Interviewer: The target is a serine protease from Myxococcota: MPVTVDNSGDIETFCQNSPVSVGDPIRLVFRAYEEATAPFNVRIRSPGGKVIFERVLRELPTGQPQSAPAVEFSASAAGEYRLEIKQLYGKQRGEAVLHVRLS

The starting design is a 63-residue minibinder: MSEQSQYLLSKVESLSKEHIALIKKVIKKGKISKEDRREVKRYPQRIGDWAQLFIVSFIKDFQ

Predicted starting complex, target first:
Amino acid sequence: MPVTVDNSGDIETFCQNSPVSVGDPIRLVFRAYEEATAPFNVRIRSPGGKVIFERVLRELPTGQPQSAPAVEFSASAAGEYRLEIKQLYGKQRGEAVLHVRLS
Amino acid sequence: MSEQSQYLLSKVESLSKEHIALIKKVIKKGKISKEDRREVKRYPQRIGDWAQLFIVSFIKDFQ
Repeated sequence: MPVTVDNSGDIETFCQNSPVSVGDPIRLVFRAYEEATAPFNVRIRSPGGKVIFERVLRELPTGQPQSAPAVEFSASAAGEYRLEIKQLYGKQRGEAVLHVRLS
Repeated sequence: MSEQSQYLLSKVESLSKEHIALIKKVIKKGKISKEDRREVKRYPQRIGDWAQLFIVSFIKDFQ
């Protein structure tokens, strides 16, 4: 299950396990390239527009694409998943479009 | 080369081109704004992160 990511904003989203194996969640890591104090809110919308994941992260990972995933979620359908990440007590934010394909 | 590796390489290439284009724009203006400084500084780290993902995928293509 290939997953590609188009980013915008201050925070960049990486899919670290593309192509995603059958039965595995999509594993995401985030990188802020300026110092950014947690917490952060992450929200993911399905291709149909429904919020399928929302969580407050108390920390971002250490900023390497190969570090432990900050977010895992399961995609039930192919299509465009829209991710927002925003700093709750600051101005850092990012948006990503995750293009999920059946292989 | 796998489709995944091709995608990751294209990200490195496009970010590198954007970085160079921004630098050329700053040179043509003859001065560097606060936003230009912010953006110019972000590209090396962004490129590096995508390059790390690319190299892992590229090496797997030979296994």

Where do they meet?

Designer: The binder's first helix lies by target Thr4, Val5 and Asp6, also reaching Ser18 and Arg101. Its second helix covers target Phe14, Tyr33 and Pro65, beside the acidic Asp10, Glu12 and Glu34. All structures and outcomes here are computed predictions, untested by experiment. Each step edits the incumbent, the best design so far.

Interviewer: What does Trp50Ser do?

Designer: Computed binding goes down sharply. Trp50, on the second helix, rests against target Phe14 and hydrogen-bonds to Glu12. Serine is probably too small to do either, and the variant has no reliable placement.

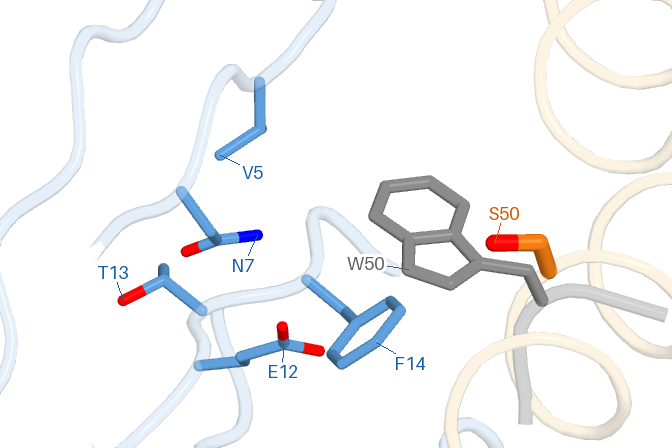
Trp50Ser, with the old side chain gray, the new one orange, and target residues including Glu12 and Phe14 blue. Each close-up shows one of several predicted models, with close polar atoms joined by dashes; the text goes by what most predictions agree on, which may be fewer bonds.

Interviewer: And Tyr7Ser?

Designer: It is predicted to be very damaging. In the first helix, Tyr7 lies against target Thr4 and hydrogen-bonds to the Val5 backbone. With serine the binding mode becomes uncertain, suggesting that tyrosine anchors the helix to this strand.

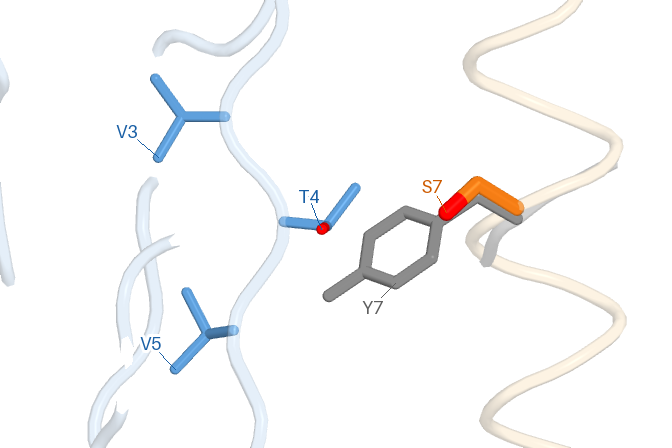
Tyr7Ser, overlaid on the earlier pose, beside target Thr4 and Val5.

Interviewer: What about Gln4His?

Designer: It is predicted to be tolerated, without gain, so Gln4 stays. This first-helix glutamine touches and hydrogen-bonds to target Ser18. Histidine loses the bond but adds contact with target Pro19, apparently an even trade.

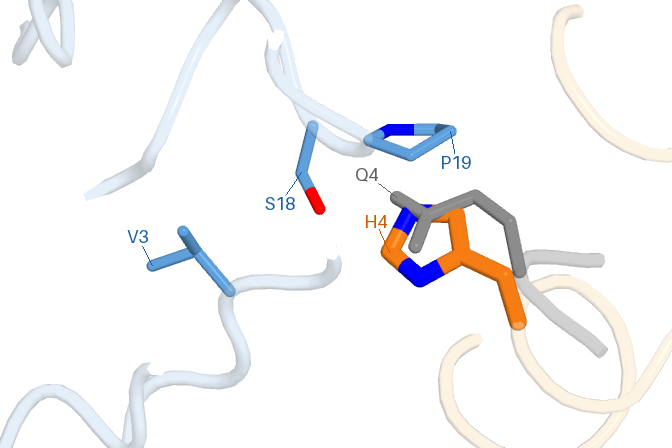
Gln4His beside target Ser18 and Pro19.

Interviewer: How do Arg46Phe, Trp50Glu and Gln52Trp fare together?

Designer: The modelled interaction gets far weaker, with no dependable pose. These second-helix edits remove Arg46's salt bridge to target Glu12 and Trp50's ring from target Phe14, while enlarging a residue that only grazed target Gln64 and Pro65. The new glutamate may repel Glu12, but no single edit can be blamed.

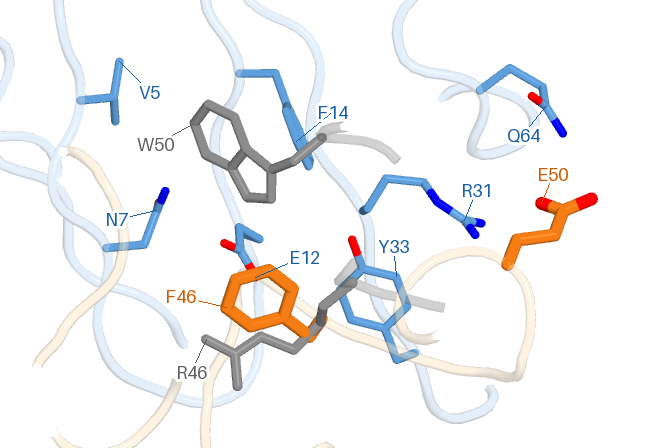
Trp50Glu and Arg46Phe, overlaid on the earlier pose, near target Glu12, Phe14 and Tyr33.

Interviewer: What happens with Asp49Met?

Designer: The variant is predicted to bind more tightly and becomes the incumbent. On the second helix, Asp49 forms a salt bridge with target Arg31 and a hydrogen bond with Tyr33. Methionine gives up both bonds, still nestles among target Phe14, Arg31, Tyr33 and Pro65, and reaches Gly63. A flexible, nonpolar chain may suit these ring-lined surroundings better than a charge. Neighbours shift too: binder Gln45 gains a hydrogen bond to target Arg31, while binder Trp50 loses its bond to target Glu12.

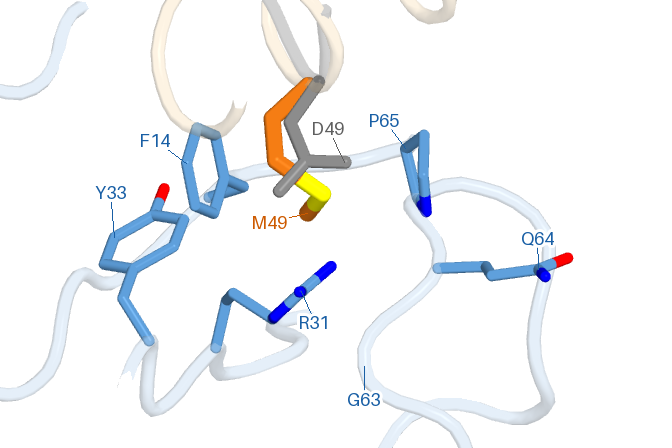
Asp49Met among target Phe14, Arg31, Tyr33, Gly63 and Pro65.

Interviewer: And Ala51Ser, Gln52Tyr and Leu53His?

Designer: Computed binding goes up, and all three are carried forward. Tyr52 touches target Gln64 as well as Pro65. His53 keeps leucine's contacts with target Phe14 and Pro65 and adds a hydrogen bond to the Gly63 backbone. Position 51 makes no lasting contact either way. Binder Trp50 regains its bond, and binder Val56 meets target Pro65. The new rings plausibly fit this loop better, though the credit belongs to the group.

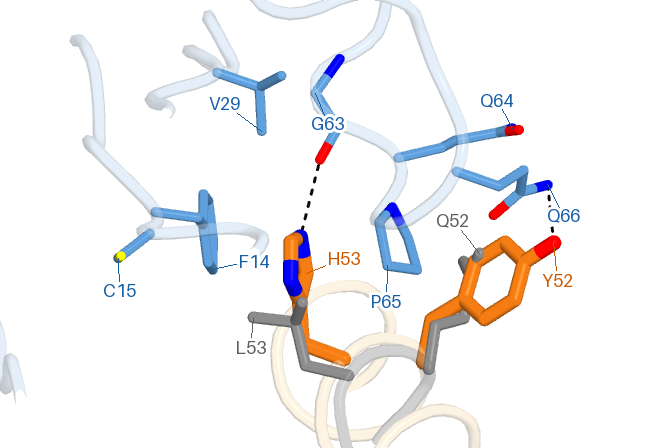
Leu53His and Gln52Tyr near target Phe14, Gly63, Gln64 and Pro65.

Interviewer: What of Glu3Ala, Arg38Lys and Arg42Ser?

Designer: This step is predicted to be very harmful, leaving the placement unresolved. In the incumbent, Glu3 pairs with target Arg101, Arg38 pairs with target Asp10 and Glu34, and Arg42 hydrogen-bonds to the target's Gly9 backbone. Lysine retains a positive charge, but disturbing these polar links together is probably too costly.

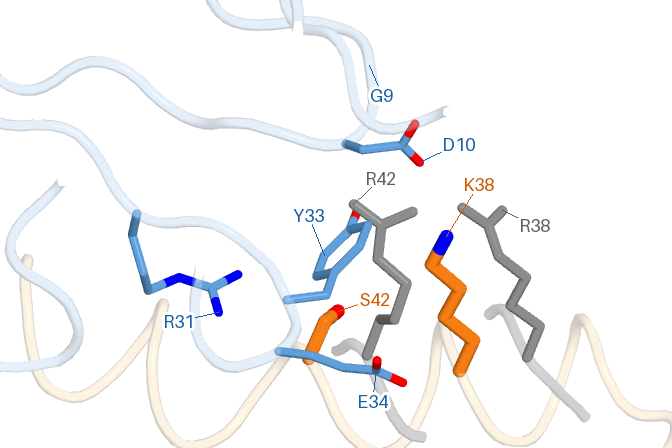
Arg42Ser and Arg38Lys near target Gly9, Asp10 and Glu34.

Interviewer: How does Met49Ser compare?

Designer: It is predicted to bind much more weakly, and no convincing pose emerges. Methionine fills the space by target Phe14, Arg31 and Tyr33. Since aspartate also supported a complex, serine's small size is a likelier problem than polarity alone.

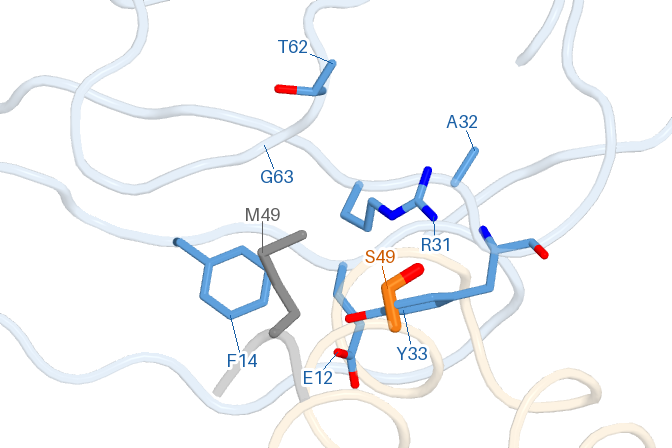
Met49Ser, overlaid on the earlier pose, among target Phe14, Arg31 and Tyr33.

Interviewer: What about Glu3Ala, Arg38Asn and Tyr52Phe?

Designer: The modelled interaction gets weaker. Phe52 keeps tyrosine's contacts with target Gln64 and Pro65, but the edits at 3 and 38 abandon the salt bridges to target Arg101, Asp10 and Glu34. Those losses are the likelier cause, though this step cannot separate them.

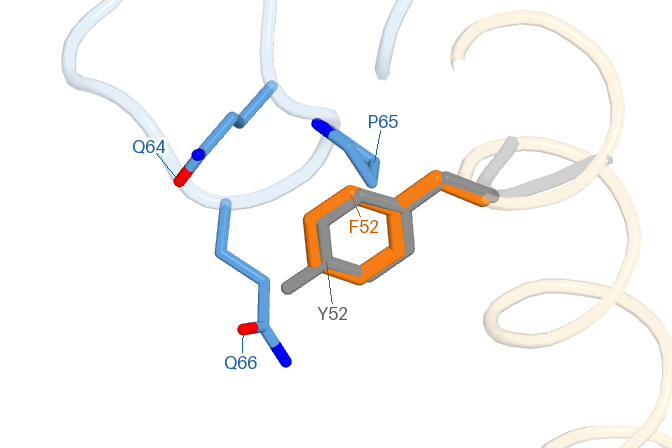
Tyr52Phe beside target Gln64, Pro65 and Gln66.

Interviewer: And Arg38Glu alone?

Designer: Computed binding goes down steeply. This second-helix arginine bridges target Asp10 and Glu34, whereas glutamate holds neither and is presumably repelled. Binder Arg42 also loses its bond to target Gly9.

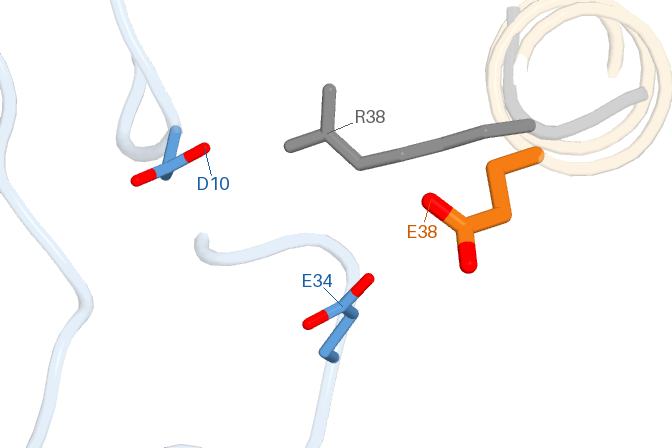
Arg38Glu near target Asp10 and Glu34.

Interviewer: What does Gln4Asn do?

Designer: It is predicted to be helpful and joins the incumbent. Asparagine keeps glutamine's contact and hydrogen bond with target Ser18 and adds a bond to that residue's backbone. The shorter amide seems better placed than either glutamine or histidine. Binder Arg42 also gains a bond to the target's Asp10 backbone.

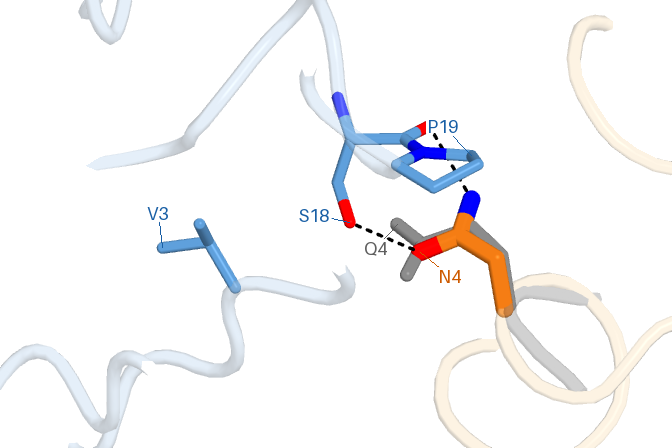
Gln4Asn beside target Ser18 and Pro19.

Interviewer: How about Lys11Val, Ile32Val and Gln45Glu?

Designer: The variant is predicted to bind far more weakly, with no trustworthy arrangement. First-helix Lys11 had paired with target Asp6, second-helix Gln45 had leaned on target Tyr33, and loop residue Ile32 had no stable contact. Removing a positive charge and adding a negative one may suit this acidic surface poorly, but the individual effects are unknown.

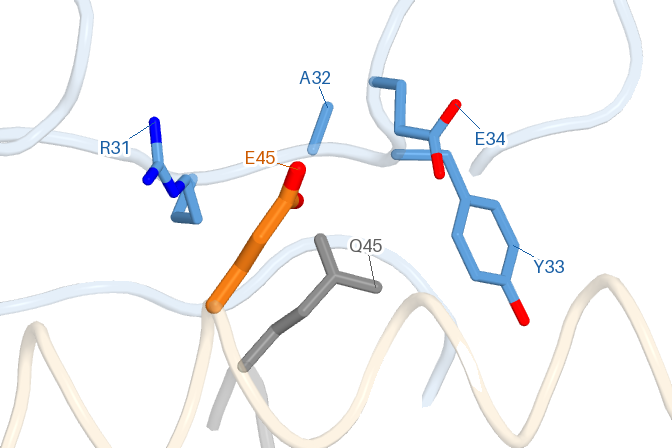
Gln45Glu near target Arg31, Tyr33 and Glu34.

Interviewer: And Glu3Asp?

Designer: It is predicted to be harmless but no better, so Glu3 stays. The shorter acid trades the salt bridge with target Arg101 for contact with Pro2, and binder Lys11 loses its pairing with target Asp6. Neither bridge appears indispensable.

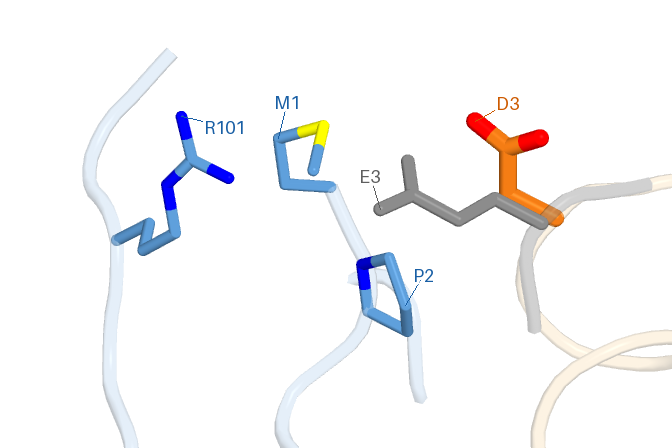
Glu3Asp near target Pro2 and Arg101.

Interviewer: What happens with Tyr7His?

Designer: Computed binding goes down. Histidine still lies against target Thr4 but loses the bond to the Val5 backbone, and binder Asn4, Lys11 and Arg42 also lose polar links. Taken with serine's larger drop, this suggests that a ring supplies packing while tyrosine's reach supplies the bond.

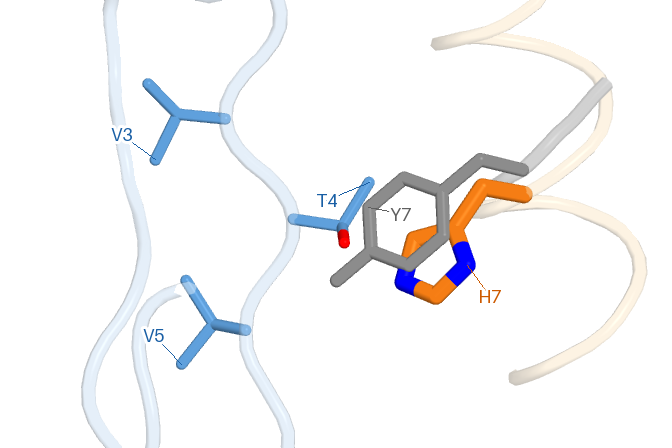
Tyr7His beside target Thr4 and Val5.

Interviewer: What of Glu3Met, Gln45Phe and Val56Trp?

Designer: Together they are predicted to be harmful. Met3 loses the link to target Arg101, Phe45 stays against target Tyr33, and Trp56 extends from target Pro65 to Gln66. Elsewhere, binder Asn4 and Arg42 lose hydrogen bonds, while Arg42 gains a salt bridge. These mixed changes do not clearly explain the decline.

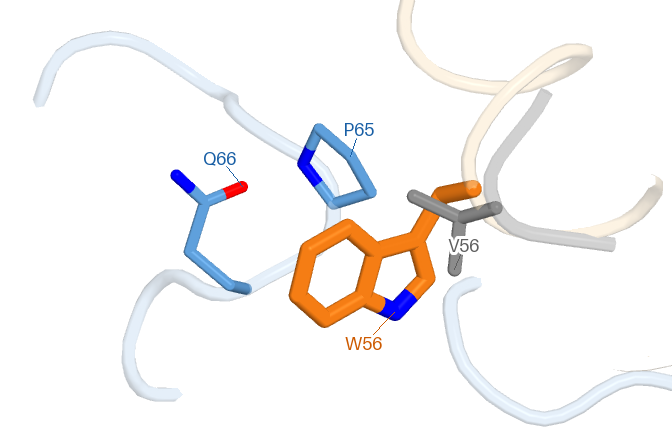
Val56Trp beside target Pro65 and Gln66.

Interviewer: And Arg46Met?

Designer: The modelled interaction gets much weaker, and the binder's position becomes uncertain. Arg46 lies against target Tyr33 and Glu12, forming a salt bridge with the latter. Methionine is long but neutral, so the charge probably matters.

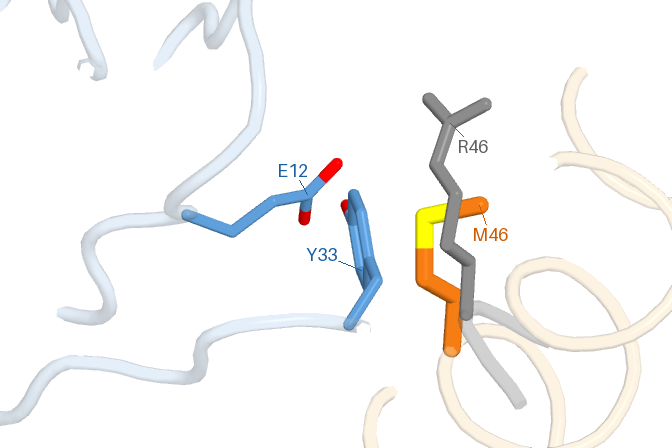
Arg46Met near target Glu12 and Tyr33.

Interviewer: Which design comes out best overall?

Designer: The one carrying Gln4Asn, Asp49Met, Ala51Ser, Gln52Tyr and Leu53His. It has a confidently modelled interface and is predicted to bind far more tightly than the start: MSENSQYLLSKVESLSKEHIALIKKVIKKGKISKEDRREVKRYPQRIGMWSYHFIVSFIKDFQ

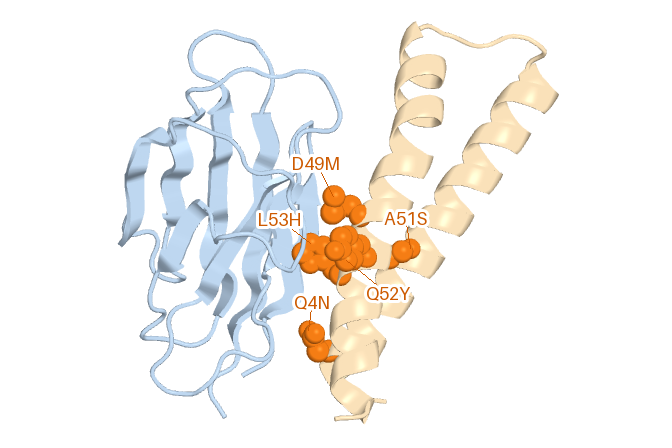
The final complex, with the target pale blue, the binder pale orange, and side chains that differ from the start as orange spheres.

Interviewer: What does this target want from a binder?

Designer: On the second helix, the predictions favor substantial side chains over target Phe14, Tyr33 and Pro65: methionine at 49, tryptophan at 50, and Tyr52 with His53, whose support comes from a combined step. They also favor arginine at 38 and 46, facing target Asp10, Glu34 and Glu12, with binder Arg42 bonding to the nearby backbone.

On the first helix, they favor side chains that reach the target's backbone: tyrosine at 7 for target Val5 and asparagine at 4 for target Ser18. Position 3 accepts either acid. The predictions argue against serine at 7, 49 or 50, histidine at 7, reversing the charge at 38, and removing it at 46.